# Antibody Fv edits against a Bradyrhizobium DUF2635 protein

Target, a DUF2635 domain-containing protein from an unclassified Bradyrhizobium: MKNVFVKPARDADGNPMLVRDPQTMTPLDPAGEWKPLSQFWSRRLRDADVIEAAASPATVIAPPASPAQPLG

Starting Fv: VH: EVQLVESGGGVVQPGRSLRLSCAASGFTFSNNEMHWVRQAPGRGLEWVAVIYPLGGIIHYVDSVKGRFTISRDNSKNTLYLQMNSLRAEDTAVYFCASFIRLGGILEEYWGQGTLVTVSS VL: DIQMTQSPSSLSASVGDRVTITCRASQSISDDLNWYQQKPGKAPNLLIFAADSLQSGVPSRFSGSGSGTEFTLTISSLQPEDFAAYYCLQDNSYPYTFGQGTRLEIK

This is the structural model for those sequences.
């Protein structure tokens, strides 16, 4: 199954639409995530609830962004 | 308002090539997958191809694989269909189409079609 | 490929009649079935999507039903402007496939 990098489409006010992954129950990250091209995600793309985007190093969610790090 | 306008149809001999265009306006073209659908004169509808928003994922009906190439230029809001090695059975009106969401309302839009006639 | 078999191929009916057109899929397509109307010389016009959802602007005399492999389009009270060809389309799996069409003549 092919994977696609997608992010939420923007509403009329420019805010990211809320799109939840049915497997994880979490909202799609506005910066984008890799998702399998399943029936669910294929339909979100067709209906423009999500958009296909180019993945970049800045859009990869790094695990070490720990909440235990204070601003310093 | 959303508009899809096809062009590039014409009369050509078998074995020749044509390039169709579909000019899009009234929506963010790069957000949408785009489809070609054709209809032979007096006949039913046939889905031909799809291209995903960034152009990396493409599907075709088997009868055109290896001969037709769907592509898009998101900077020009234009969808293309390059048709090589044309056959008489490719004679049809070709439509571009897409589901487009505006203000939360999902609607399907079609162009008016462009006629391709392949005859010797 | 998923074959869509549409019946009848043609139909004559009078203004005010109830008309039913059937579409059968060669395998389950869940509710991924659309119905289109097409008048001569024009692009198809979406009537029903997702088997039973009425497209905006489409008269309420049109309705759709079914899931899995059997689907119907119903026109509850036929009007003169309903003279057209009608097509089902499955958009469950590539390649998308249309039924062969039903020509509706108003008498």
């Amino acid at each position: 199954m092919k994977n696609v990098f997608v992010k939420p489409a923007r509403d009329a006010d420019g805010n990211p639409m809320l799109v939840r992954d049915p497997q994880t129950m979490t909202p799609l990250d506005p910066a984008g995530e890799w998702k399998p091209l399943s029936q669910f995600w294929s339909r979100r793309l067709r209906d423009a609830d999500v958009i296909e985007a180019a993945a970049s190093p800045a859009t990869v969610i790094a695990p070490p962004a720990s909440p235990a790090q204070p601003l310093g | 308002e959303v508009q899809l306008v096809e062009s590039g149809g014409g009369v050509v001999q078998p074995g020749r090539s044509l390039r169709l265009s579909c000019a899009a306006s009234g929506f963010t073209f790069s957000n949408n997958e785009m489809h070609w659908v054709r209809q032979a004169p007096g006949r039913g509808l046939e889905w031909v191809a799809v291209i995903y928003p960034l152009g990396g994922i493409i599907h075709y009906v088997d009868s055109v694989k290896g001969r037709f190439t769907i592509s898009r230029d998101n900077s020009k809001n234009t969808l293309y269909l390059q048709m090589n090695s044309l056959r008489a059975e490719d004679t049809a009106v070709y439509f571009c189409a897409s589901f487009i969401r505006l203000g939360g309302i999902l609607e399907e839009y079609w162009g008016q079609g462009t006629l391709v006639t392949v005859s010797s | 490929d998923i074959q869509m078999t549409q019946s009848p191929s043609s139909l004559s009916a009078s203004v005010g009649d109830r008309v039913t057109i059937t579409c059968r899929a060669s395998q389950s397509i869940s509710d991924d079935l659309n119905w289109y109307q097409q008048k001569p010389g024009k692009a198809p016009n979406l009537l029903i999507f997702a088997a039973d959802s009425l497209q905006s602007g489409v008269p309420s005399r049109f309705s759709g039903s079914g899931s899995g492999t059997e689907f119907t389009l119903t026109i509850s009270s036929l009007q003169p402007e309903d003279f057209a060809a009608y097509y089902c389309l499955q958009d469950n799996s590539y390649p998308y496939t249309f039924g062969q069409g039903t020509r509706l003549e108003i008498k």

The site combines helical residues (Gln39, Arg43, Leu45, Arg46, Asp47), strand residues (Val4, Lys7, Ile51, Glu52) and nearby loops. Initially, the light chain meets Gln39, Arg43 and Arg46, CDR-H2 lies against Leu37, Leu45, Glu52 and Ala53, and CDR-H3 reaches Met17, Arg46, Asp47 and Asp49.

Heavy and light chain residues carry H: and L:, while target residues have no prefix. Numbering is sequential along each chain. All structures and binding effects here are predictions rather than measurements. Each variant is built from and compared with the incumbent, the best design so far.

## CDR-H2 and the Arg46 contact

H:Y52L/L:Y96D improves predicted binding and becomes the incumbent. H:Tyr52 rests against Leu37 and Leu45, whereas the smaller leucine keeps only Leu37. L:Tyr96 merely grazes Arg46, but aspartate forms a salt bridge with it. L:Asp91 adds a backbone hydrogen bond to Arg46 as H:Phe99 loosens its contact there. The new charge pair is a plausible cause, though neither edit is tested alone.

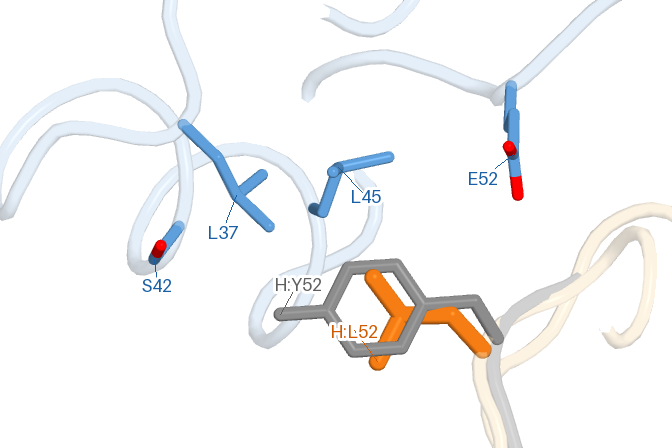
H:Y52L near Leu37, Ser42, Leu45 and Glu52, with the old side chain gray, the new one orange and target residues blue. In every panel, a dashed line is a polar contact in that particular model; only those that persist from model to model count as bonds in the text.

With H:G56D, the design ranks far worse. The glycine only brushes Lys2, and the variant cannot be placed reliably on the target. Aspartate adds charge and restricts the backbone, but the old contact does not explain so large an effect.

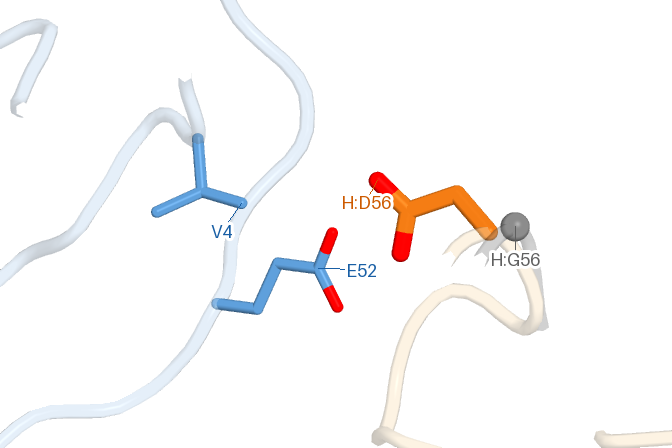
H:G56D laid onto the incumbent's pose, near Val4 and Glu52.

## The loops facing Arg10 to Ala12 and Glu52

H:N31L/H:G104L/L:Y94D is far less likely to bind, by the model, and yields no dependable complex. In the incumbent, H:Asn31 touches Ile51, H:Gly104 skims Arg10 to Ala12, and L:Tyr94 lies against Arg46. Crowding at the glycine or loss of the aromatic contact could be responsible.

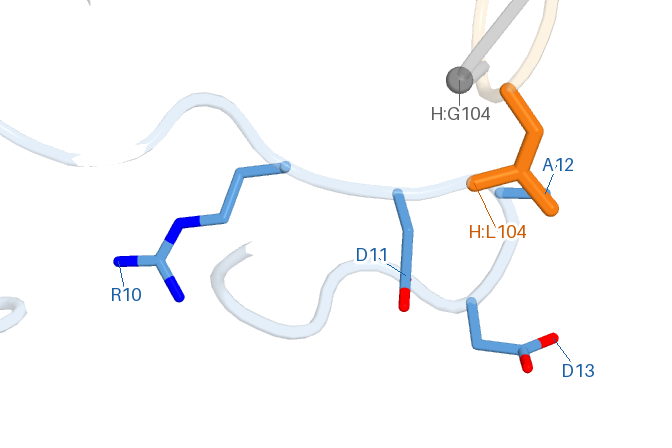
H:G104L superimposed on the incumbent's pose, beside Arg10, Asp11, Ala12 and Asp13.

Predicted binding falls sharply with H:L54F/H:G103I/L:Y94L, whose placement is also uncertain. H:Leu54 normally nestles against Glu52 and Ala53 and makes a backbone hydrogen bond to Glu52, while H:Gly103 passes lightly by Asp11 and Ala12. Both positions gain bulk and the tyrosine beside Arg46 is removed, so no single cause stands out.

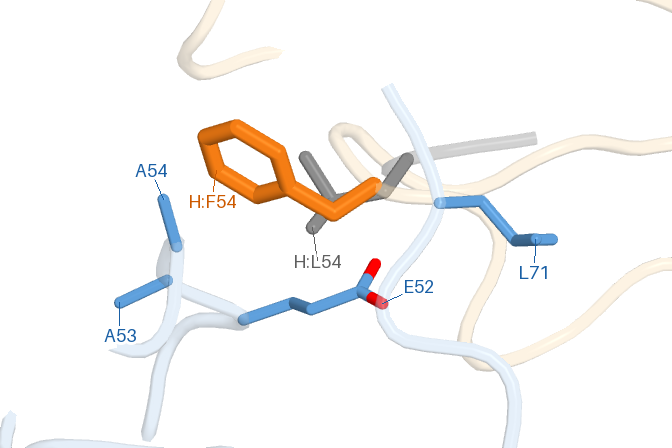
H:L54F with Glu52, Ala53, Ala54 and Leu71.

H:L54N/H:R101I/H:G104E ranks much worse, with no trustworthy binding arrangement. H:Arg101 had touched Met17 and Ala48, hydrogen-bonded to the backbone of Asp47 and Ala48, and paired with Asp49. Isoleucine cannot supply those polar interactions. The other edits make H:Leu54 polar and put an acid near Asp11, which may compound the loss.

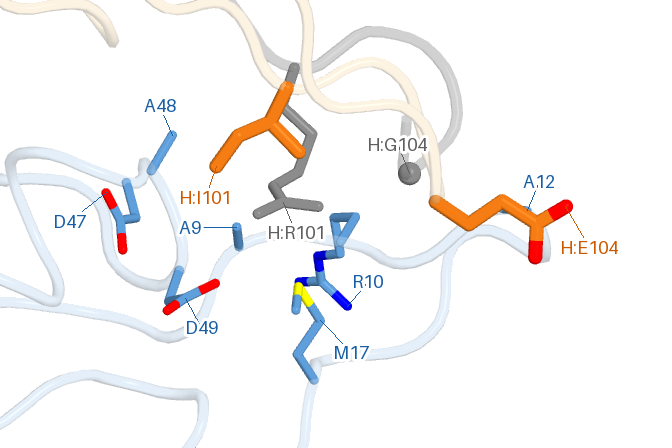
H:R101I/H:G104E overlaid on the incumbent's pose, with Ala9, Arg10, Ala12, Met17, Asp47, Ala48 and Asp49.

H:E33D/H:L54G/L:D96E is predicted to bind far more weakly, and its position on the target is unresolved. The acids beside Arg46 keep their charge but change reach: H:Glu33 shortens and the salt-bridging L:Asp96 lengthens. Glycine also removes the leucine surface against Glu52 and Ala53. Any of these could disturb the fit.

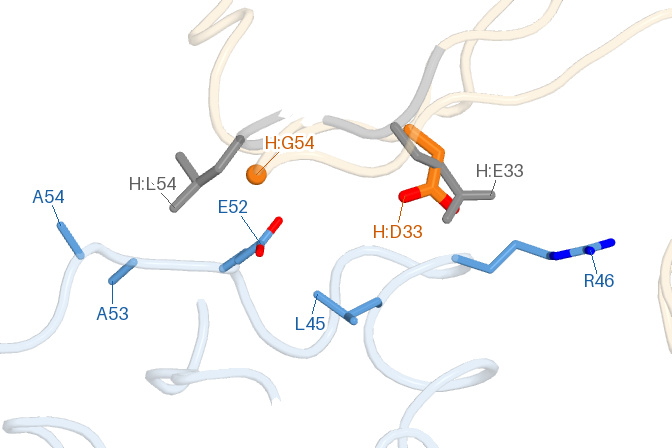
H:E33D/H:L54G placed on the incumbent's pose, with Leu45, Arg46, Glu52, Ala53 and Ala54.

## The heavy chain along the helix and strand

H:N31E/H:G56D/H:F99K ranks far better and is carried forward. H:Glu31 retains the Ile51 contact. H:Asp56 sits near the like-charged Glu52, and H:Lys99, replacing a phenylalanine that scarcely met Arg46, sits near the like-charged Arg43. H:Leu52 gains contact with Glu52, while the H:Glu33–Arg46, H:Arg101–Ala48 packing and L:Asn92–Gln39 contacts fade. These changes do not explain the gain. H:G56D fared badly alone, so its effect evidently depends on the accompanying edits.

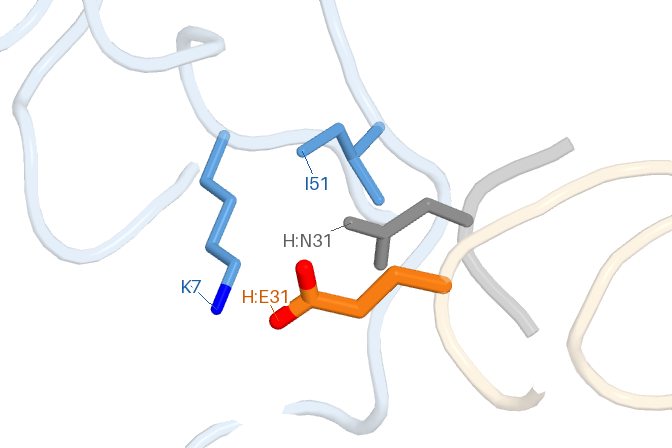
H:N31E beside Lys7 and Ile51.

H:E33N improves predicted binding and joins the incumbent. The glutamate has only faint contact with Leu45 and Arg46, whereas asparagine hydrogen-bonds to the Leu45 backbone. Its amide can donate to a carbonyl, as a carboxylate cannot, which probably outweighs H:Ile57 losing contact with Lys2. In this design's model, H:Glu31 also pairs with Lys7, H:Lys99 pairs with Asp47, and H:Asp56 makes a backbone hydrogen bond to Lys2.

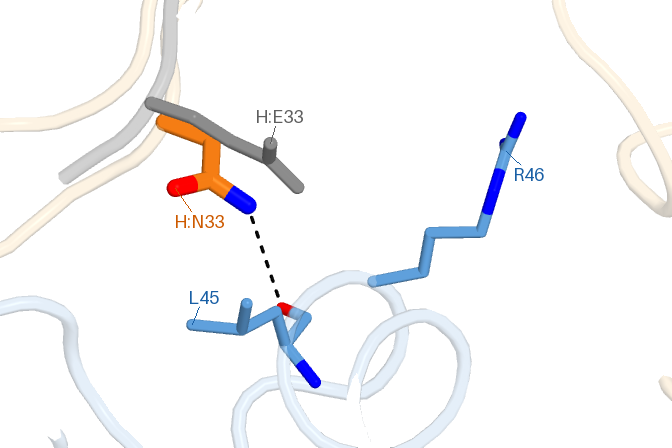
H:E33N beside Leu45 and Arg46.

For H:L52N/L:D32E, predicted binding is greatly reduced. L:Glu32 preserves the aspartate's salt bridge to Arg43. H:Asn52 hydrogen-bonds to Glu52, which leucine only grazed, and H:Asp56 gains a salt bridge to Lys2. However, the H:Asn33–Leu45 and H:Leu54–Glu52 hydrogen bonds disappear, along with the H:Glu31–Lys7 pair. The new polar contacts seem to come at the expense of more useful ones.

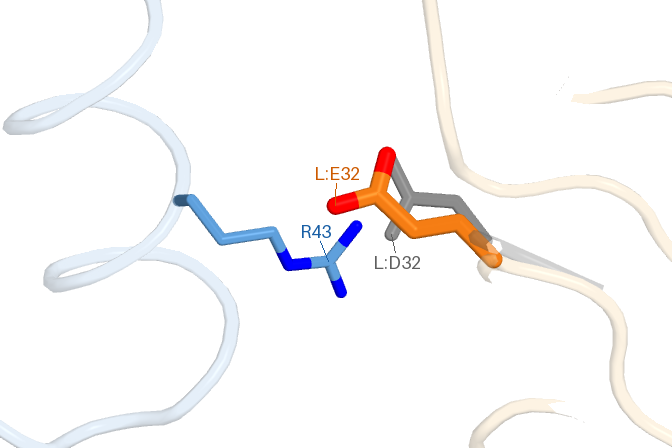
L:D32E beside Arg43.

## CDR-H3 and CDR-L3 around the charged helix

H:R101M/L:D91G/L:Y94Q leaves the design much less likely to bind, by the model, with no convincing docked structure. Methionine cannot reproduce the arginine's bonds to Asp47, Ala48 and Asp49. Glycine removes the L:Asp91 salt bridge to Arg43, and glutamine replaces the ring against Arg46. Losing charge pairs on both chains probably undermines the interface.

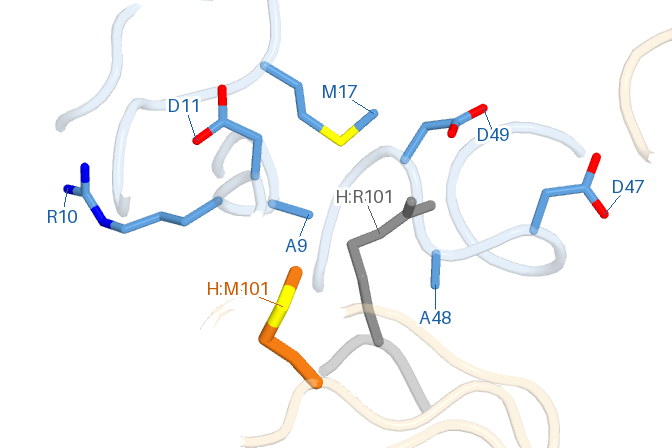
H:R101M with Ala9, Arg10, Asp11, Met17, Asp47, Ala48 and Asp49.

H:D56F/H:K99Y/H:G104S also ranks far worse. Phenylalanine gives up the backbone hydrogen bond to Lys2. Tyrosine loses the salt bridge to Asp47 and only skirts Arg46 and Ala48, while serine remains as peripheral as the glycine. Relieving the like-charge contacts of H:Asp56 and H:Lys99 apparently does not compensate.

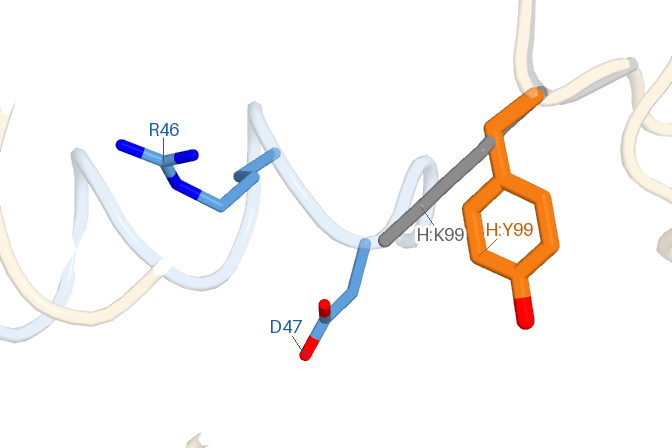
H:K99Y beside Arg46 and Asp47.

## CDR-H1 and CDR-H2 beside Ile51 and Glu52

H:E31M leaves predicted binding essentially unchanged, and the incumbent stays. Methionine keeps the Ile51 contact but drops the salt bridge to Lys7, suggesting that this pair is dispensable or offset by nonpolar contact.

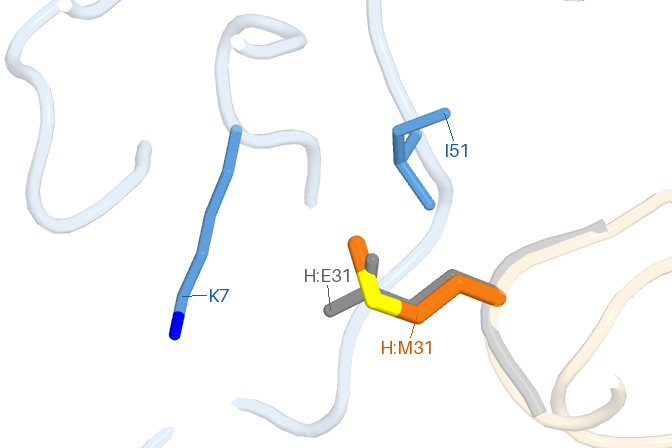
H:E31M near Lys7 and Ile51.

H:E31L likewise ranks about level and is not adopted. Leucine also lies against Ile51 without pairing with Lys7, so the position appears to tolerate varied chemistry.

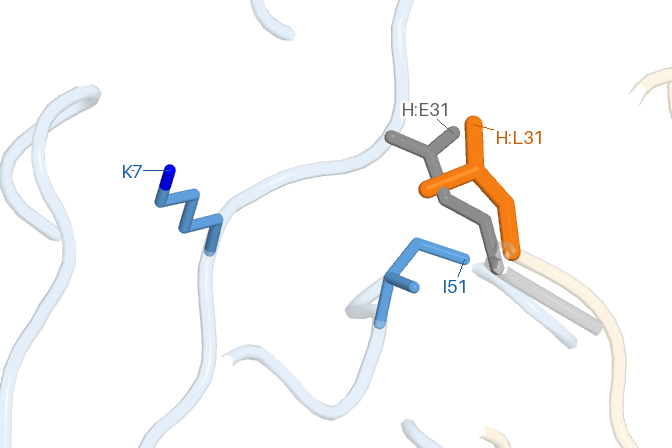
H:E31L near Lys7 and Ile51.

H:N33S/H:P53D is predicted to bind more weakly. The shorter serine loses the Leu45 hydrogen bond and makes no lasting target contact. Aspartate keeps proline's contact with Glu52 and bonds to its backbone, but brings two acids together. H:Ile57 shifts from Val4 toward Lys2 and Leu37, L:Asn92 regains Gln39, and the H:Glu31–Lys7 and H:Leu54–Ala54 contacts go. Either edit could account for the decline.

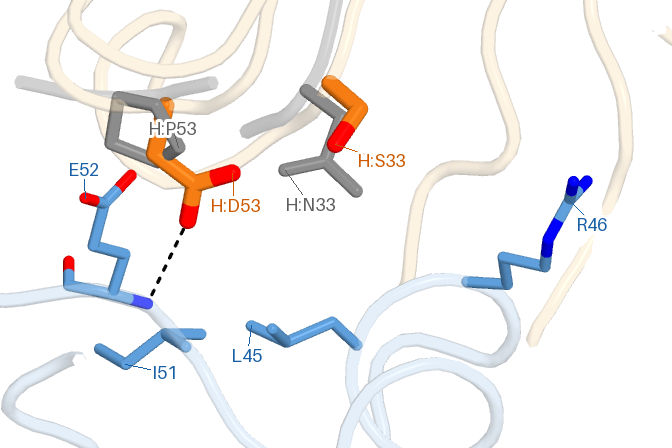
H:N33S/H:P53D with Leu45, Arg46, Ile51 and Glu52.

H:L54Y reduces predicted binding. Tyrosine retains leucine's contacts with Glu52, Ala53 and Ala54 and adds a hydrogen bond to the Ala54 backbone. The contacts do not account for the drop, though the larger ring may fit less comfortably.

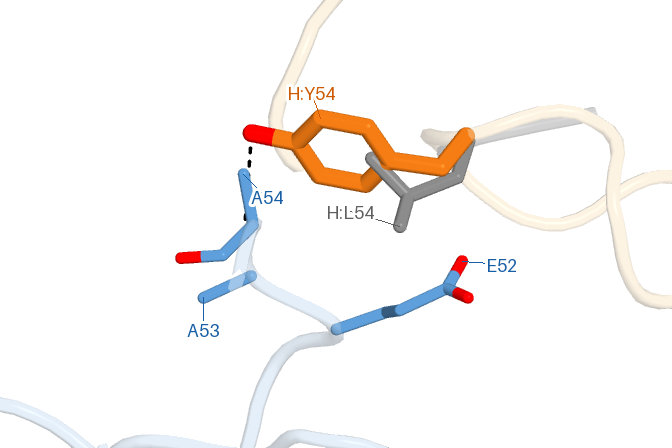
H:L54Y against Glu52, Ala53 and Ala54.

H:L52W/H:G103N ranks worse. Tryptophan fills the space against Leu37, Leu45 and Glu52 more fully than leucine, while asparagine, like glycine, hardly reaches Asp11 and Ala12. The H:Asn33–Leu45 hydrogen bond and H:Ile57–Val4 contact are lost, perhaps because the indole displaces its neighbors.

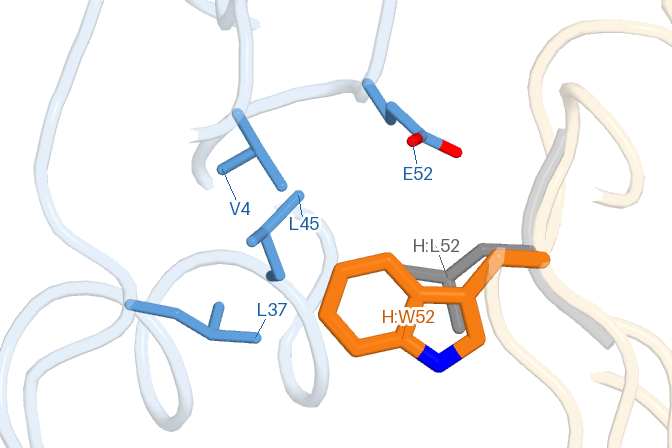
H:L52W among Val4, Leu37, Leu45 and Glu52.

## The resulting interface

The best design carries H:N31E/H:E33N/H:Y52L/H:G56D/H:F99K/L:Y96D. It ranks far better than the start, and its interface is predicted with confidence.

Final Fv: VH: EVQLVESGGGVVQPGRSLRLSCAASGFTFSENNMHWVRQAPGRGLEWVAVILPLGDIIHYVDSVKGRFTISRDNSKNTLYLQMNSLRAEDTAVYFCASKIRLGGILEEYWGQGTLVTVSS VL: DIQMTQSPSSLSASVGDRVTITCRASQSISDDLNWYQQKPGKAPNLLIFAADSLQSGVPSRFSGSGSGTEFTLTISSLQPEDFAAYYCLQDNSYPDTFGQGTRLEIK

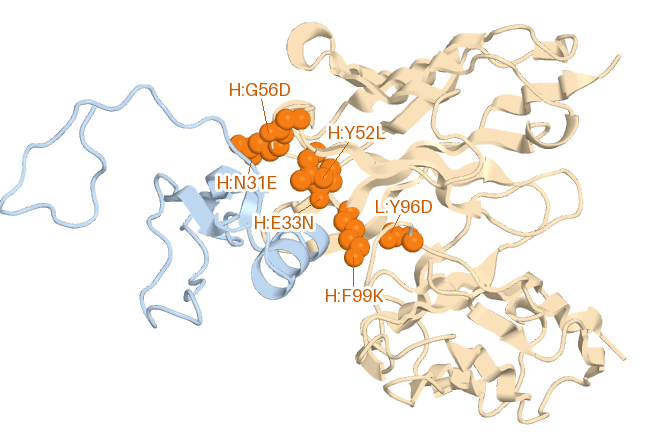
The final complex, with the target pale blue, the binder pale orange and side chains that differ from the start as orange spheres.

The predictions favor complementary charges around the helix. Light-chain acids meet the arginines, with L:Asp32 and L:Asp91 at Arg43 and L:Asp96 at Arg46, alongside the ring of L:Tyr94. Heavy-chain bases meet the aspartates, with H:Lys99 at Asp47 and H:Arg101 at Asp49. Most of this support comes from combined edits.

Single edits favor H:Asn33, which reaches the Leu45 backbone, over glutamate, and H:Leu54 over tyrosine along Glu52 to Ala54. H:31 accepts glutamate, methionine or leucine against Ile51. H:52 fares best as a moderate-sized nonpolar residue, and H:Asp56 is favored only together with other edits.

The predictions argue against removing the charge pairs around the helix, placing an acid at H:53, or adding polar or bulky contacts that cost existing backbone hydrogen bonds. Every variant replacing H:Gly103, H:Gly104 or L:Tyr94 ranks worse, so these are best kept, although none is tested alone.